Client: The target is bacterial pyridoxine/pyridoxamine 5'-phosphate oxidase: MSDLSDIRREYTKGGLRRKDLPDNPMALFETWMTQAKEANLSDPTAMCVATVDENGQPFQRIVLLKRFDDTGFVFFTNLESRKAKQIAINKQISLLFPWHPLERQVAVLGEAEPLSMMEVAKYFISRPKDSQIAAWVSKQSSKITARQALEGKFNEMKAKFAQGEVPIPKFWGGFLVRPKSIEFWQGGEHRLHDRFIYTKAASEWQIDRLAP

The starting design is a 71-residue minibinder: RSLAEELMDLMWEMVADFRLISSQEQREFREELRREIEEVRGKRPNEYEFLEGLLENVEEVAREQAAAEAR

Structure prediction before any mutation:
């Protein structure tokens, strides 16, 4: 019950310092995501996704982050949605993770590219973080075969459709957001906060401290 | 979470499981899947479309794996 208050105090007391930052921003993001989950934030993967229309007008909505690794951030959406149509016209995209209970925000600027169905499948199988969770789940289900697991999921799907009409988007697809910059914001005591931005230059990341 | 998001997660989880089963089990599942598609044809159009998408995905996996084994 009070674990969140204790964790929040822990993270805001010391702030975010340049000497403690990893060279790779995805490592810091992974650490912050893990801490958000350990603090039992209700929707740590929820992010605001901003896209723009042909006139530069921004639009936003909440989307769940599906996967992430060193290449970027993956989410799924209806390819006929407004966000997907806007990405087809202008691939520039921004993501915001509002981890307010920890006084944290992560802002990603980058470019979205569509993924083929095979590329999406590779993300499901090869993600390091999901492989740890998948290994734990695999041990819990070591009494069943992969064939039995597949059949069980097939039956679950059929049961969901048997409950009545399901309004399913006709075209689901994935997008990979390749980051150009990632900004980490950590609130602190006395209304001070620390802001660091990673900016990608060629194949390396440059880190700069931003003014509060 | 919406029911549509749950169903998309199930589709991708089934594709991941399908990659892990034997070629014989893959053929058996695809046959089961084709039978289900015929069962729902003209009855439940959203389920029909979902099953067709699942079939396309698992057929692509089988083709990729067959090509990799031939090398």
């Amino acid at each position: 019950m009070s674990d969140l208050s204790d964790i929040r105090r822990e993270y805001t007391k010391g702030g975010l310092r340049r000497k403690d930052l990893p060279d790779n921003p995805m490592a810091l993001f992974e650490t912050w995501m893990t801490q958000a989950k350990e603090a039992n934030l209700s929707d740590p993967t929820a992010m605001c996704v901003a896209t723009v229309d042909e006139n530069g007008q921004p639009f936003q909505r909440i989307v769940l982050l599906k996967r992430f690794d060193d290449t970027g951030f993956v989410f799924f959406t209806n390819l006929e949605s407004r966000k997907a149509k806007q990405i087809a016209i202008n691939k520039q995209i921004s993501l915001l993770f509002p981890w307010h209970p920890l006084e944290r925000q992560v802002a990603v600027l980058g470019e979205a590219e569509p993924l083929s169905m095979m590329e999406v499948a590779k993300y499901f199988i090869s993600r390091p973080k999901d492989s740890q969770i998948a290994a734990w789940v695999s041990k819990q289900s070591s009494k069943i075969t992969a064939r039995q697991a597949l059949e069980g999921k097939f039956n679950e799907m059929k049961a969901k459709f048997a409950q009545g009409e399901v309004p399913i988007p006709k075209f689901w697809g994935g997008f990979l957001v390749r980051p150009k910059s990632i900004e980490f914001w950590q609130g602190g005591e006395h209304r001070l906060h620390d802001r660091f931005i990673y900016t990608k230059a060629a194949s390396e990341w440059q880190i700069d401290r931003l003014a509060p | 979470r919406s029911l549509a998001e749950e169903l998309m997660d199930l589709m991708w989880e089934m594709v991941a499981d399908f990659r892990l089963i034997s070629s014989q089990e893959q053929r058996e599942f695809r046959e089961e899947l084709r039978r289900e598609i015929e069962e729902v044809r003209g009855k439940r159009p959203n389920e029909y479309e979902f099953l067709e998408g699942l079939l396309e995905n698992v057929e692509e996996v089988a083709r990729e794996q067959a090509a990799a084994e031939a090398r």

How does it sit?

Consultant: All three of its helices meet the target. On helix 1, binder L7 lies against target M157, F161, V166 and I168, and binder W12 against target F76, M117, V120 and F124. Binder E6, D9 and D17 form salt bridges with target lysines, while helices 2 and 3 gather around target F154. Every structure and binding outcome here is computed, with no measurement to confirm it.

Client: Take that as the template, our running best. On helix 1, L10 touches target K153, E156, M157 and K160, and D17 pairs with target K153. Does L10I/D17M leave binding unchanged?

Consultant: Yes, predicted binding is about the same, so the template stays. I10 loses target M157, and M17 trades the salt bridge for packing along target A149, L150 and K153. Binder E13 takes over the bridge, which may compensate.

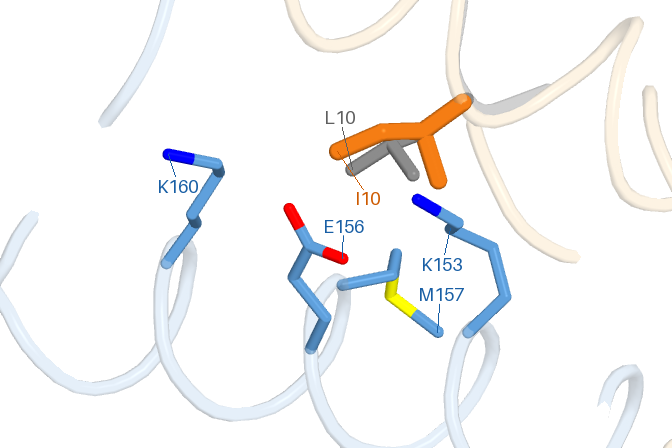
L10I beside target K153, E156, M157 and K160, with the old side chain gray, the new one orange and target residues blue. The close-ups each come from a single predicted structure, whose polar contacts are dashed; a bond that most other predictions lack is treated as absent in the text.

Client: D9 pairs with target K66. E32, on helix 2, pairs with target R147 and touches target F154, but sits near the target's like-charged E151. Is D9E/E32W an improvement or a regression?

Consultant: Neither; it is modelled on par and is not kept. E9 preserves its bridge, while W32 retains only target F154. Losing an attraction and a repulsion together may even out.

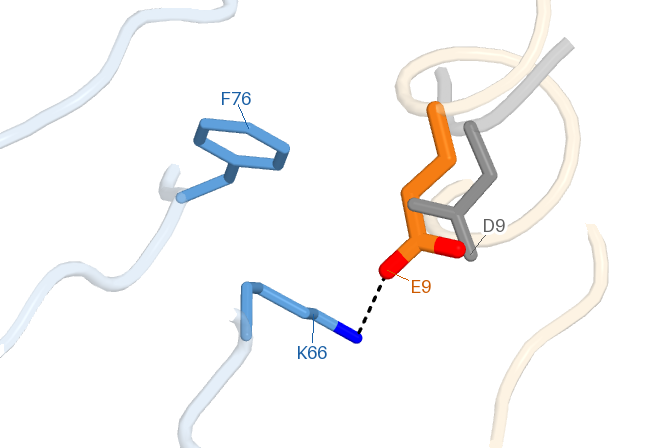
D9E with target K66 and F76.

Client: F18, on helix 1, touches target L150, and N46, on helix 3, hydrogen-bonds to the backbone of target V166. Does F18M/N46D improve or worsen binding?

Consultant: Neither; the prediction looks neutral, and the template stands. Both interactions persist, which probably explains the tie, although D46 also reaches target F161.

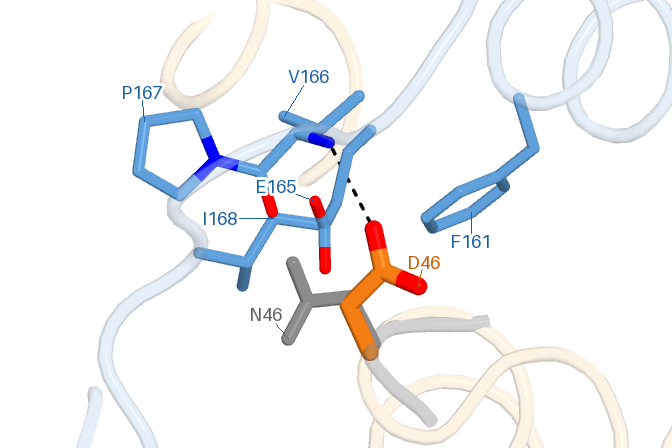
N46D with target F161, E165, V166, P167 and I168.

Client: A4, on helix 1, only grazes target P167, I168 and P169. Is A4G an improvement over the template?

Consultant: Yes, a predicted improvement, and it becomes the template. G4 itself makes little contact, but binder E5, M8 and M11 gain target W172, I168 and M117, respectively. Removing the methyl group may let the helix settle closer.

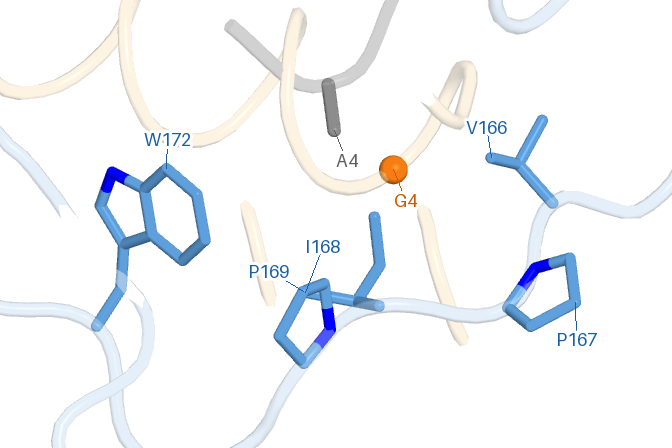
A4G with target V166 through P169 and W172.

Client: R19, on helix 1, hydrogen-bonds to the backbone of target A121 and lies along target K122 and I125. V61, on helix 3, touches target M118. Does binding survive R19K/V61A intact?

Consultant: No, it is predicted to weaken. Neither new residue holds a lasting contact, and the binder shifts. Both shorter side chains may fall out of reach, but their effects cannot be separated.

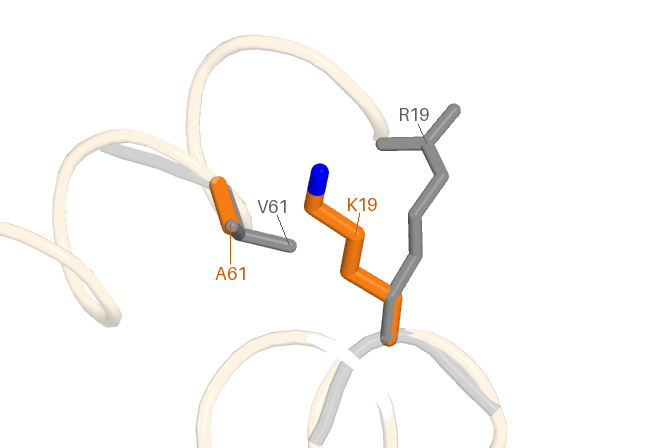
R19K/V61A, with the old binder overlaid on the new pose and no target residue near enough to draw.

Client: W12 now nestles among target F76, S116, M117, V120 and W172 through G174, while A16, a turn along, skims target R67 and A121. Your verdict on W12Y/A16W: tighter, looser or the same?

Consultant: Looser, by prediction. Y12 touches only target F76 and F124, and W16 finds target I125. That added contact apparently cannot replace the broad fit of tryptophan at position 12.

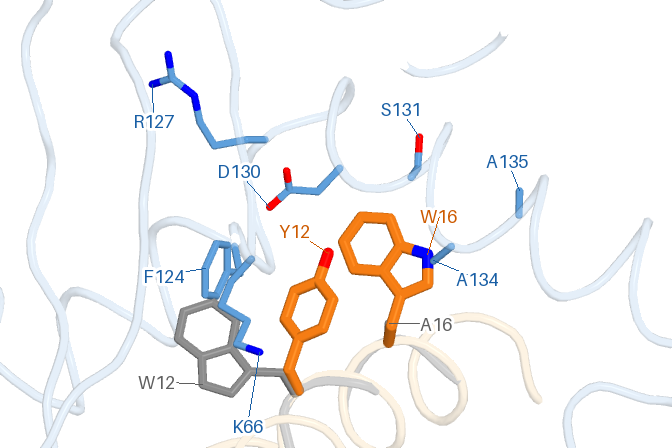
W12Y/A16W, with the old binder overlaid on the new pose, near target K66, F124, R127 and D130.

Client: In the binder's loops, I21 rests on target A146 and R147, and R44 brushes target F161. Does I21T/R44M leave binding unchanged?

Consultant: No, computed binding goes down. Neither replacement stays in touch with the target, and the binder sits differently. I21 may be a hydrophobic anchor that the smaller, polar threonine cannot supply, though R44M could contribute.

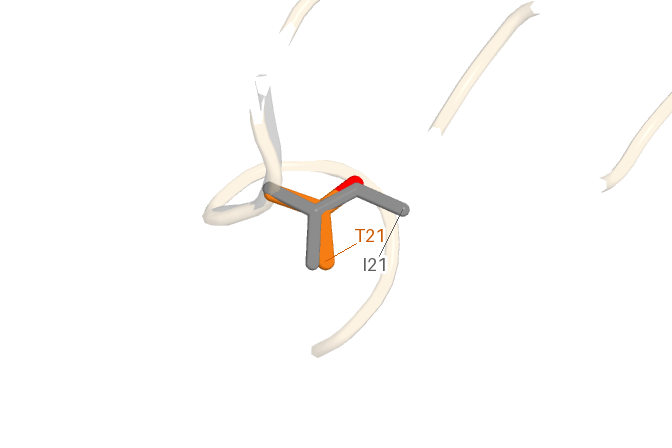
I21T, with the old binder overlaid on the new pose and no target residue within drawing range.

Client: F18 leans on target L150, while G53, on helix 3, has no stable partner. Is F18W/G53R an improvement or a regression?

Consultant: An improvement in the predictions, and both changes join the template. W18 keeps target L150, while R53 hydrogen-bonds to the backbone of target P169 and K170. Arginine's long reach to that loop is a plausible reason, but no candidate isolates it.

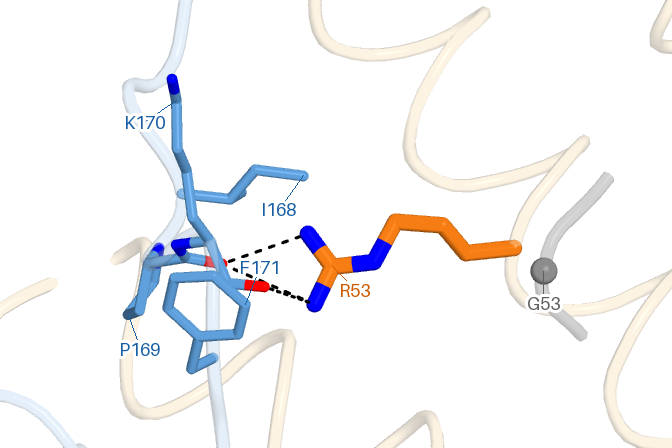
G53R with target I168, P169, K170 and F171.

Client: L7 touches target M157, K160, F161 and V166, and E32 lies on target F154 near target E151. Can you tell me whether L7F/E32R improves or worsens binding?

Consultant: It is expected to worsen it. F7 adds target I168, and R32 keeps target F154 without the acidic repulsion, yet binder L3 and W12 lose some packing. The larger ring may nudge helix 1 out of place.

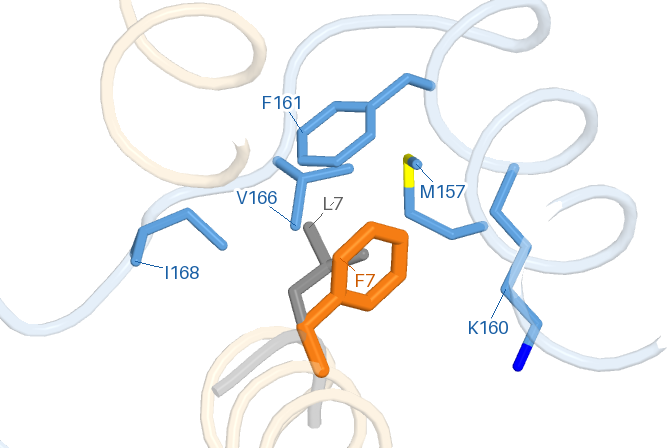
L7F with target M157, K160, F161, V166 and I168.

Client: D9 pairs with target K66 and hydrogen-bonds to target W172. Is D9W an improvement over the template?

Consultant: No, it is a predicted step backward. W9 spreads over target K66, F76 and F124 but gives up both polar interactions. This spot seems to value an acid above extra hydrophobic surface.

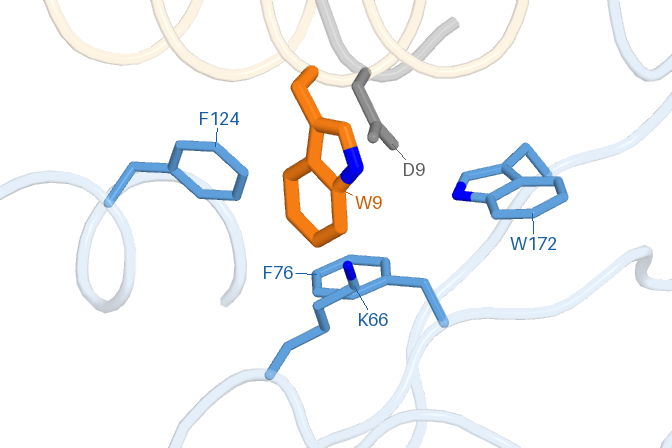
D9W with target K66, F76, F124 and W172.

Client: G4 lightly meets the target's V166 to P169 loop, and W12 occupies the patch around target F76 and W172. Does binding survive G4S/W12F intact?

Consultant: No, modelled binding weakens. S4 gains a hydrogen bond to the backbone of target P167, but F12 loses target S116, G173 and G174. The smaller ring, renewed bulk at position 4, or both could be responsible.

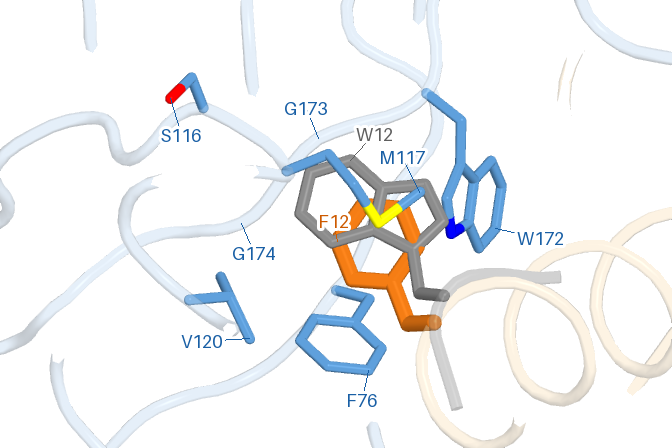
W12F with target F76, S116, M117, V120 and W172 through G174.

Client: L7 sits by target M157 and F161, and F29, on helix 2, covers target L150 and F154. Is L7F/F29Y tighter, looser or the same?

Consultant: Looser, as computed. Y29 keeps both partners, while F7 exchanges target M157 for I168. A second setback involving F7 casts suspicion on the ring, though each came with another change.

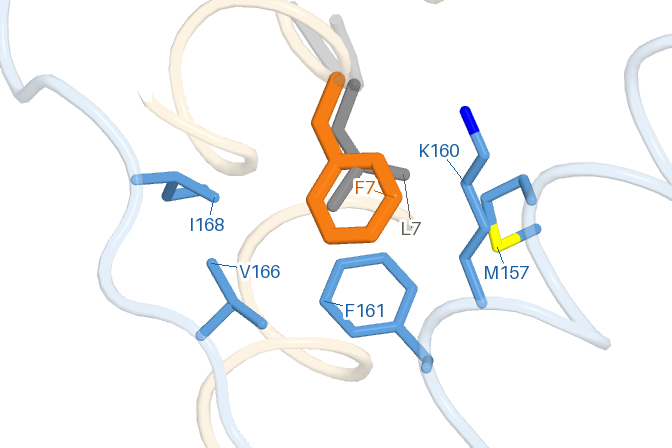
L7F amid target M157, K160, F161, V166 and I168.

Client: E6, on helix 1, forms a salt bridge with target K160. Does E6K leave binding unchanged?

Consultant: No, predicted binding drops. K6 finds no regular partner, and binder W12 loses target S116 and W172. The likely cause is replacing an attraction with a positive charge near a lysine.

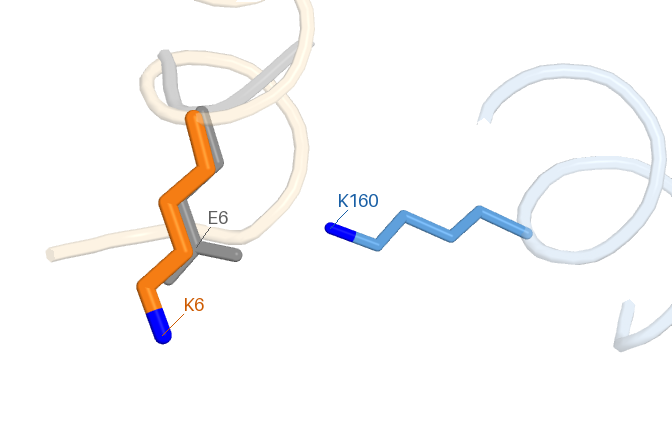
E6K with target K160.

Client: E32 still touches target F154 near target E151, and N46 hydrogen-bonds to target E165 and V166. Is E32M/N46S an improvement or a regression?

Consultant: A predicted improvement, and this candidate becomes the template. M32 keeps target F154 without the repulsion, S46 preserves the hydrogen bonds, and binder E25 and E47 gain bridges to target R147 and K158. Charge relief may help, but earlier candidates with W32 or R32 had it without improving, so methionine's flexibility or the smaller serine may matter.

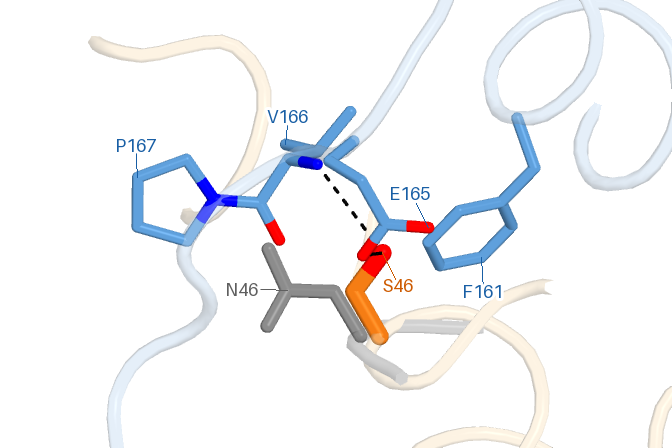
N46S with target F161, E165, V166 and P167.

Client: L7 contacts target M157, K160, F161, V166 and I168, and E49, on helix 3, also touches target I168. Does L7Y/E49K improve or worsen binding?

Consultant: It worsens predicted binding by a large margin. Y7 hydrogen-bonds to the backbone of target K160 but loses target M157, K49 holds no contact, and binder E6 loses its salt bridge. An aromatic ring again seems a poor fit at position 7, though E49K may share the blame.

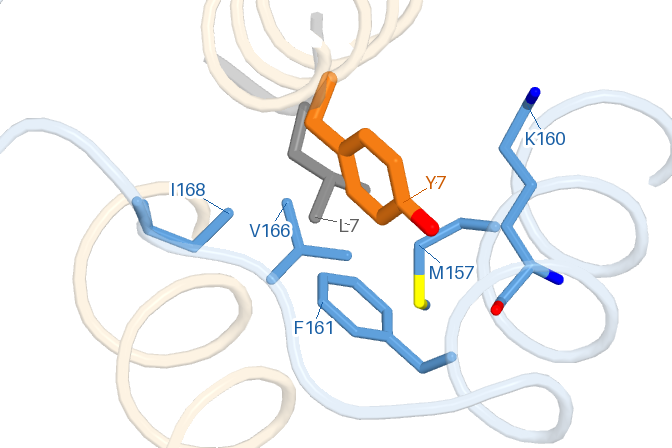
L7Y with target M157, K160, F161, V166 and I168.

Client: Which design comes out best overall?

Consultant: The one carrying A4G/F18W/E32M/N46S/G53R. It is predicted to bind far better than the start, with a confidently modelled interface.

Its sequence is: RSLGEELMDLMWEMVADWRLISSQEQREFREMLRREIEEVRGKRPSEYEFLERLLENVEEVAREQAAAEAR

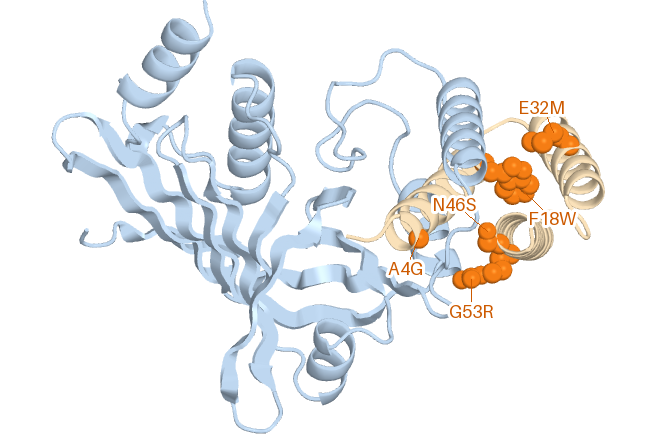
The whole final complex, with the target pale blue, the binder pale orange and side chains that differ from the start as orange spheres.

Client: So what does this target want from a binder?

Consultant: The predictions favor a closely seated helix 1, with glycine at 4, leucine at 7 against target M157 and F161, and tryptophan at 12 against target F76 and W172. They also favor acids at 6 and 9, facing target K160 and K66.

Paired changes, which are also the evidence for positions 7 and 12, support keeping binder R19, I21 and V61. They favor W18 on target L150 together with R53 reaching the target's backbone at P169 and K170, and M32 on target F154 together with S46 bonding to target E165 and V166.

The predictions argue against aromatic rings at 7, smaller rings at 12, and trading the salt bridges at 6 and 9 for positive charge or bulk. An added contact seems worth little when it disturbs the ones already holding the binder in place.